The target was an ArsR family transcriptional regulator from Methanomicrobiales, or possibly one domain of it. Its site combined a largely hydrophobic helical surface with a neighbouring arginine-bearing loop. The binder was an 88-residue helical minibinder.

Target sequence: MKTCIIYHSHSGTTRSVAEEVRDATGGDLIEVRLKEGHSSPVAYFLGLFRALTHGHNPIEPAQIDVSAADVIVIGTPVWTRRATPAITAAVDALEGGEGKRAVLFATCGAMAGDTLPALAGALTARGMRVDGEHVLTAADLRDGEAVKRLIADVMKTGEAP

Starting binder sequence: SMEEFLFKNLVQAFMQILEDHGELSEEIFDKLDDIADNPDLPKAAADFKDFVDDRIDIVKARGKEEDKELLKELLAVKKAYKMFEAAF

Predicted starting complex, target first:
Amino acid sequence: MKTCIIYHSHSGTTRSVAEEVRDATGGDLIEVRLKEGHSSPVAYFLGLFRALTHGHNPIEPAQIDVSAADVIVIGTPVWTRRATPAITAAVDALEGGEGKRAVLFATCGAMAGDTLPALAGALTARGMRVDGEHVLTAADLRDGEAVKRLIADVMKTGEAP
Amino acid sequence: SMEEFLFKNLVQAFMQILEDHGELSEEIFDKLDDIADNPDLPKAAADFKDFVDDRIDIVKARGKEEDKELLKELLAVKKAYKMFEAAF
């Protein structure tokens, strides 16, 4: 089973979880970041705005080919109960994802809101099967059991409906 | 659309500024979330502009020295909105 782990991290918390998943699965890590504007909320918006209005890809890597993966893991911090712009742009940049299994996680301080349901909807619209959504609070990360459940979900052999 | 995508991200940036400064109450979040998800984009954009302007006025009227950085970031959002408006 080949695992591809796509994530964006601002403070390193999401990166740490992604690395634990990599260590358990032997998967490939792909960190996504905006090419510009990653130091403040307005700078994030302006970077995204300038890239898209000029017909440029706003993220690096600009395209994310997951055709060789059996399972795609997508991780995002929660920003005001939503995924970061980098991750929403990364979903649009996926290649070879149709029919693939996806498992999602979000790291949050307070409230995840609709972060994972909205992200799952975007992936389903691209023909992917979302098999798990994992909200990881600071307490969950200290406990460690939530990350173990995430890893177990990633590693389970597919169960057909 | 690109316009809707950028608008939602502009509203998200504004909410994050408010949260970073302890100004994002549940009531404010709910109003901004409704604006961001409104499919009537011209109305949503007008409501957002009014909300930002009202927030700037409130912060200015408080006249607190500790709000200097918050006001600077709110004015940056207003400038970003004008760029968005000019593009669409």

The helical surface included target Pro41, Val42, Phe45, Leu46, Leu48, Phe49 and Leu52, and the loop included Trp79 through Ala83. All structures and binding changes were computed, not measured. Each mutant was made from, and compared with, the best design so far, called the template.

## Mutant 1

The Phe29Tyr mutant showed essentially unchanged predicted binding and was not retained. In binder helix 2, either ring lay against target Arg81, and the added hydroxyl found no evident partner.

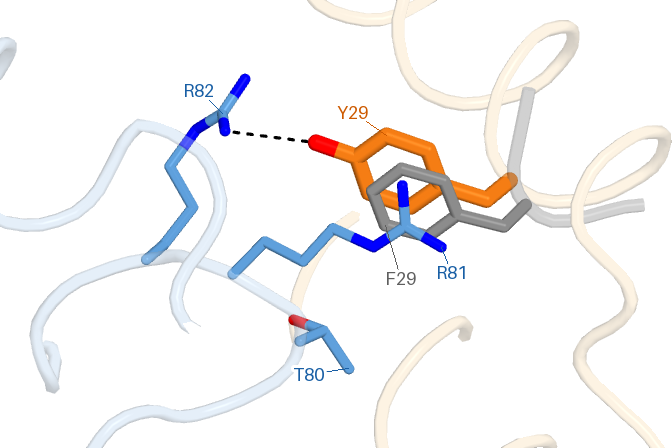
Phe29Tyr near target Thr80, Arg81 and Arg82, with the old side chain gray, the new one orange and target residues blue. Each close-up shows one of several predicted models, with close polar atoms joined by dashes; only those that persist from model to model count as bonds in the text.

## Mutant 2

With Ala13Leu, the modelled complex weakened, and the template stood. In binder helix 1, alanine had touched target Pro41; leucine also reached Val42 and Phe45, but binder Gln16 lost its contact with Pro41. The larger side chain may have crowded a close-fitting spot.

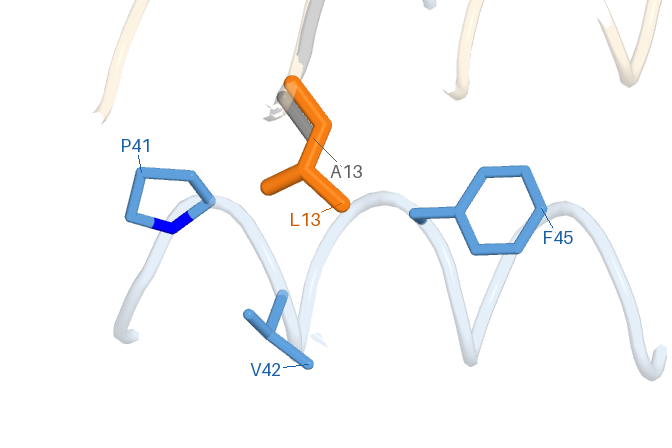
Ala13Leu with target Pro41, Val42 and Phe45.

## Mutant 3

The binder carrying Leu6His, Leu10Tyr, Glu19Lys and Glu26Asp fell far below the template in predicted binding and was discarded. It could not be placed reliably on the target. Binder Leu6 had nestled among target Phe45, Leu48, Phe49 and Leu52, with Leu10 also against Phe45, so more polar rings may have suited this patch poorly. The glutamates, which had met target Thr80 and Arg81, changed too, leaving the cause unresolved.

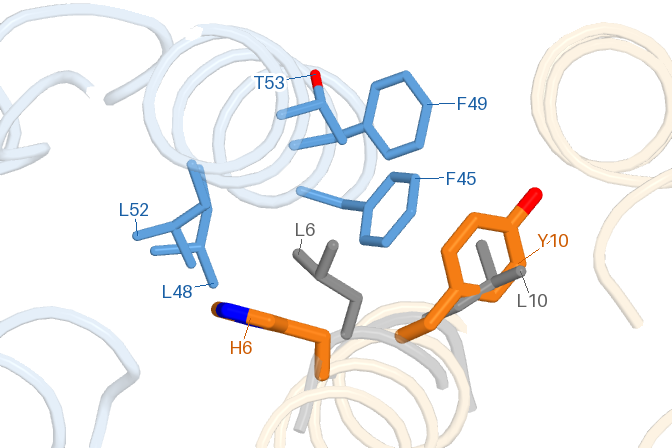
Leu6His and Leu10Tyr, overlaid on the earlier design's pose, with target Phe45, Leu48, Phe49 and Leu52.

## Mutant 4

Under Asp33Leu, predicted binding was about preserved, and the template was kept. The aspartate in binder helix 2 had formed a salt bridge with target Arg82, which leucine only grazed. That charge pair apparently contributed little.

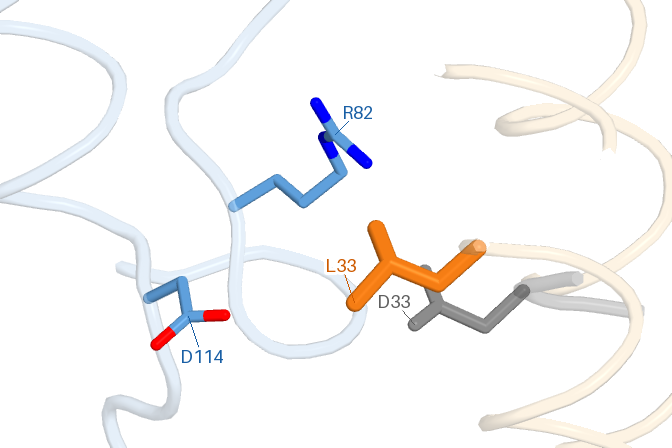
Asp33Leu with target Arg82 and Asp114.

## Mutant 5

Evaluated in silico, Leu10Ile, Glu26Tyr, Glu73Phe and Ala76Ile together looked like a major downgrade and were dropped. No dependable pose emerged. The replacements altered the binder side chains facing target Phe45 (position 10) and Val42 (position 76), removed the charge paired with Arg81 (position 26), and put a ring at the fringe near Pro41 (position 73). Their effects could not be separated.

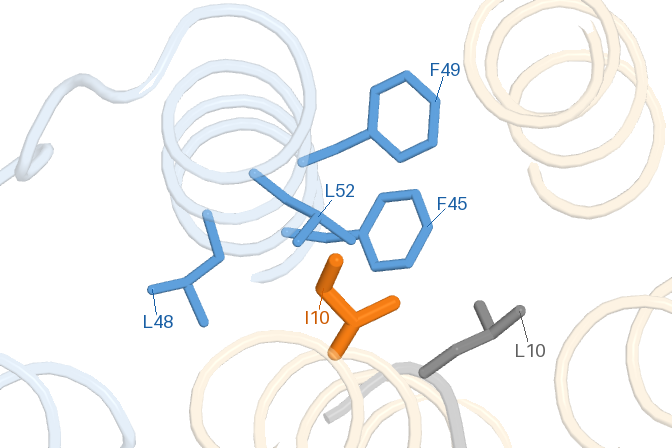
Leu10Ile with target Phe45, Leu48, Phe49 and Leu52.

## Mutant 6

For Gln12Phe, Ile17Gln, Glu19Lys and Ala87Leu, the computed verdict was worse, and none was kept. Binder Gln12 had hydrogen-bonded to the backbone of target Trp79 and Ala83; phenylalanine could not, and rested against Arg82 instead. Binder Lys19 and Gln16 lost hold of target Thr80, and Ala76 of Val42. Binder Gln17 gained a hydrogen bond to the target Val42 backbone and Leu87 reached Thr53, but the losses along the loop plausibly outweighed these gains.

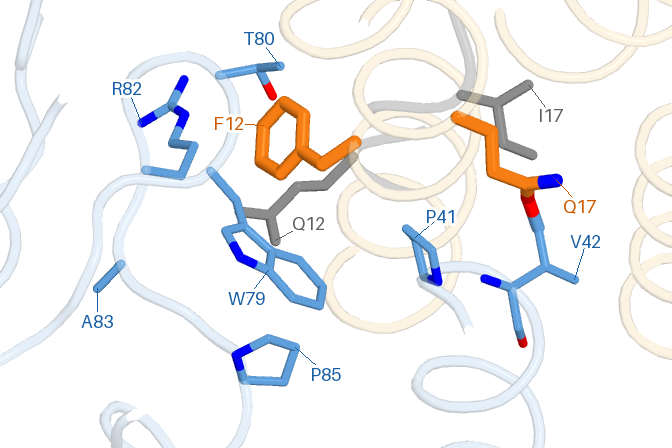
Gln12Phe and Ile17Gln with target Pro41, Val42, Trp79, Arg82 and Ala83.

## Mutant 7

The Ala76Glu mutant showed better predicted binding and became the template. Both the old and new side chains, in binder helix 4, lay against target Val42. No salt bridge appeared, and the contacts did not explain the gain.

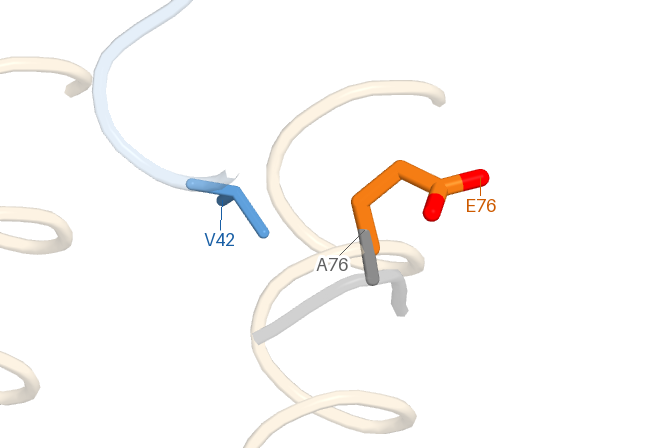
Ala76Glu with target Val42.

## Mutant 8

With Phe29Leu, Lys43Glu, Glu76Ala and Met83Glu, the modelled complex weakened, so the template remained. Binder Met83 had covered target Leu46 and Phe49; glutamate kept Phe49 and paired with Arg50 but lost Leu46. Binder Leu29 still met target Arg81, and position 43 stayed outside the interface. Elsewhere, binder Asp33, Ala80 and Phe84 gained contacts, while Leu6 lost target Leu52. Undoing the favorable replacement at position 76 could have accounted for some of the decline.

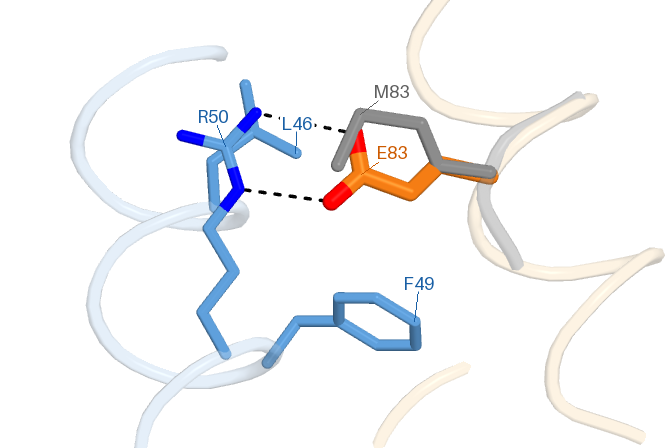
Met83Glu with target Leu46, Phe49 and Arg50.

## Mutant 9

The binder carrying Met2Val, Leu6Gln, Asn9Met and Phe29Trp greatly underperformed the template in predicted binding and was set aside. Its placement was uncertain. Binder Met2, Leu6 and Asn9 had lined the target patch around Leu48 and Leu52, while Phe29 met Arg81. A polar glutamine amid that hydrophobic patch was one plausible cause.

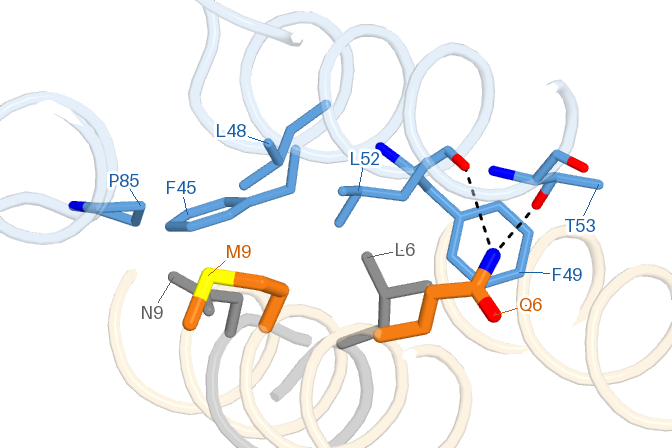
Leu6Gln and Asn9Met with target Phe45, Leu48, Phe49 and Leu52.

## Mutant 10

Under Asn9Glu, Leu10Arg, Ala13Val and Glu26Val, predicted binding was severely impaired, and the set was rejected. No trustworthy complex was obtained. Charges had been introduced where the binder met nonpolar target Leu48 and Phe45, and the partner of Arg81 was removed. Valine also added bulk opposite target Pro41, where leucine alone had been unfavorable.

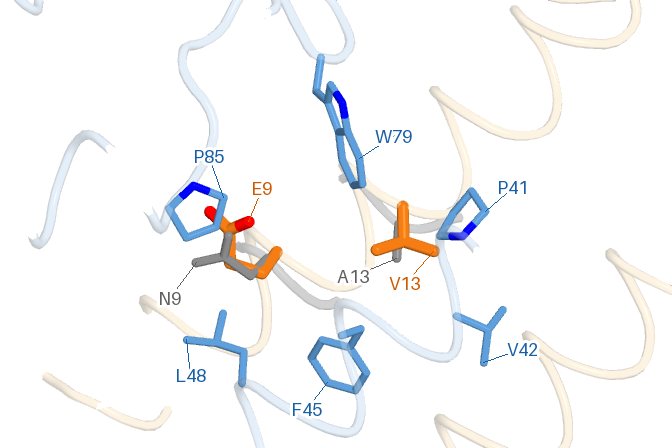
Ala13Val and Asn9Glu with target Pro41, Phe45 and Leu48.

## Mutant 11

In silico, Gln12Leu, Glu26Tyr, Glu76Val and Phe88Asn amounted to a steep downgrade and were not carried forward. The pose was unresolved. Binder Leu12 lacked the amide that had bonded to the target loop backbone, and Tyr26 lacked the charge for Arg81. The side chains facing target Val42 and Thr53 also changed, so no single loss could be blamed.

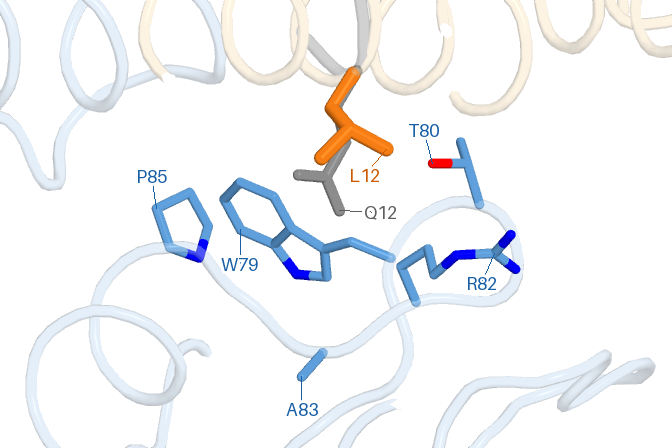
Gln12Leu, overlaid on the earlier design's pose, with target Trp79, Thr80 and Ala83.

## Mutant 12

For Leu10Phe, Glu19Arg, Glu76Tyr and Phe84Pro, the computed verdict was much worse, leaving the template in place. No reliable binding mode was found. Binder Leu10 and Phe84 had both contacted target Phe45, while Glu76 met Val42 and Glu19 brushed Thr80. Proline, lacking a backbone NH, may also have distorted helix 4.

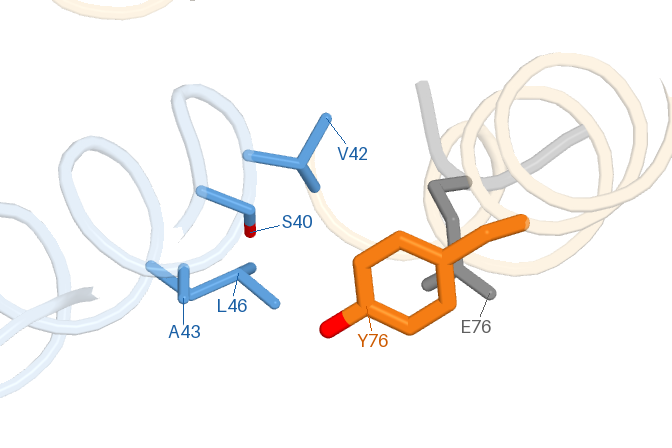
Glu76Tyr with target Ser40, Val42, Ala43 and Leu46.

## Mutant 13

The mutant combining Leu10Glu, Asp33Asn, Met83His and Phe84Met showed far poorer predicted binding and was discarded. It had no well-defined pose. Binder positions 10, 83 and 84 had covered target Phe45, Leu46 and Phe49, where glutamate and histidine would probably be costly to bury. Asp33, which had tolerated leucine, was a less likely cause.

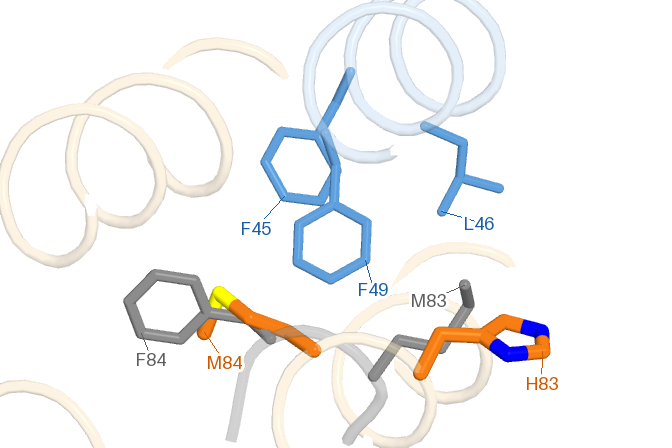
Met83His and Phe84Met with target Phe45, Leu46 and Phe49.

## Mutant 14

With Met2Leu, Leu6Trp, Gln16Tyr and Glu76Asp, the modelled complex weakened sharply, and the template stood. The binder's position was again uncertain. Tryptophan may have overfilled the space among target Phe45, Leu48, Phe49 and Leu52, while tyrosine displaced a glutamine fitted against Pro41, Trp79 and Thr80. The conservative replacements facing target Leu52 and Val42 could not be judged separately.

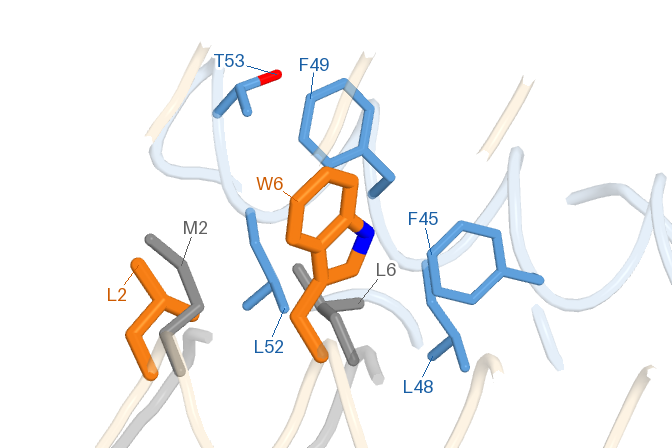
Leu6Trp and Met2Leu with target Phe45, Leu48, Phe49 and Leu52.

## Mutant 15

The binder carrying Phe5Tyr, Ile17Thr, Phe29Tyr and Val77Ile outperformed the template in predicted binding and replaced it. Binder Tyr5 kept the ring's contacts with target Leu48 and Leu52 and added a hydrogen bond to Thr88. Binder Ile77 settled against target Val42, which valine had only skimmed, whereas Thr17 drew back from Pro41. Tyr29, earlier neutral by itself, stayed on target Arg81. The new hydrogen bond and fuller packing were plausible contributors, but neither was isolated.

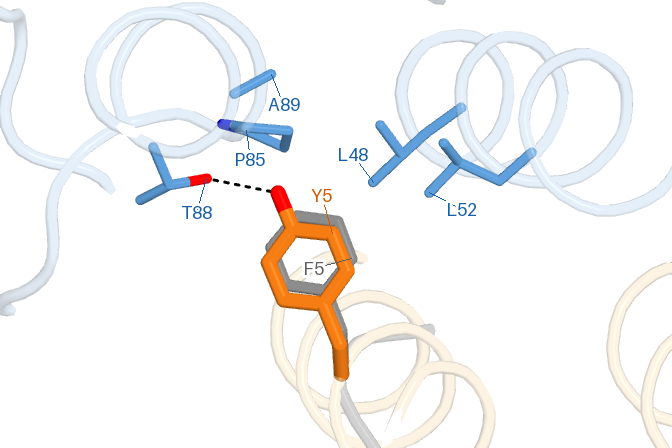
Phe5Tyr with target Leu48, Leu52 and Thr88.

## Mutant 16

Under Thr17Ile, Glu19Asp, Glu76Leu and Ala80Thr, predicted binding was strongly impaired, and the set was dropped. Binder Ile17 regained target Pro41, Leu76 still met Val42, and Gln12 picked up Arg82, while the shorter Asp19 nearly lost Thr80. Binder Ala80 had touched target Phe45; threonine also reached Val42 and Leu46. Crowding there or the loss of Glu76 might have mattered, but the contacts did not clearly explain so large a decline.

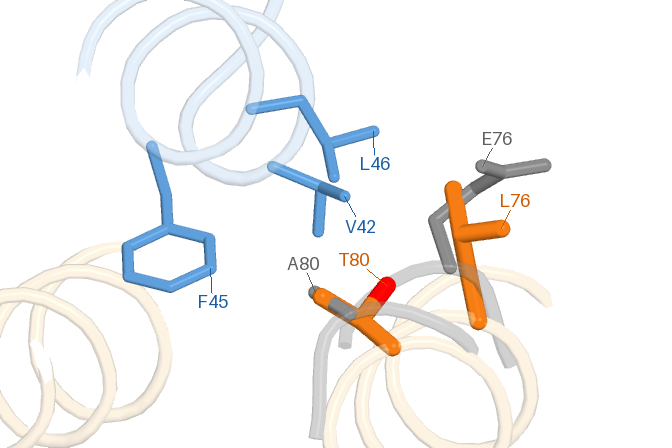
Ala80Thr and Glu76Leu with target Val42, Phe45 and Leu46.

## Final design and target preferences

Mutant 15 was the best design, carrying Phe5Tyr, Ile17Thr, Phe29Tyr, Ala76Glu and Val77Ile. Its predicted binding far exceeded that of the starting binder, and its interface was modelled with confidence.

Final binder sequence: SMEEYLFKNLVQAFMQTLEDHGELSEEIYDKLDDIADNPDLPKAAADFKDFVDDRIDIVKARGKEEDKELLKELLEIKKAYKMFEAAF

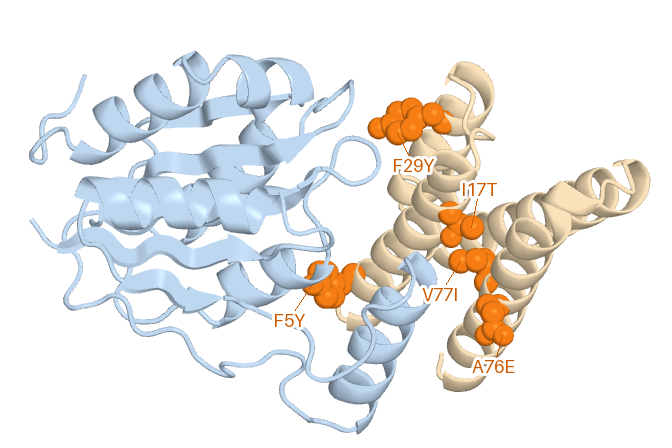
The whole final complex, with the target pale blue, the binder pale orange and side chains that differ from the start as orange spheres.

The predictions favored nonpolar binder side chains over the target surface from Phe45 to Leu52, notably Leu6, Leu10 and Met83. Every mutant altering Leu6 or Leu10 lost a reliable pose, although always with other replacements present. Small residues appeared to suit binder position 13, opposite target Pro41, and, less certainly, position 80, opposite Phe45. Around this core, the favored design placed Tyr5 within hydrogen-bonding reach of target Thr88, and Glu76 and Ile77 against Val42; only Glu76 was shown to help by itself.

Along the target loop, the predictions favored keeping binder Gln12 and Gln16 for backbone hydrogen bonds and Glu26 for Arg81, though none was tested alone. Either phenylalanine or tyrosine served at binder position 29, and the salt bridge from Asp33 seemed dispensable. The predictions argued against polar or charged groups on the hydrophobic patch, proline within helix 4, and extra bulk where the helices already fitted closely.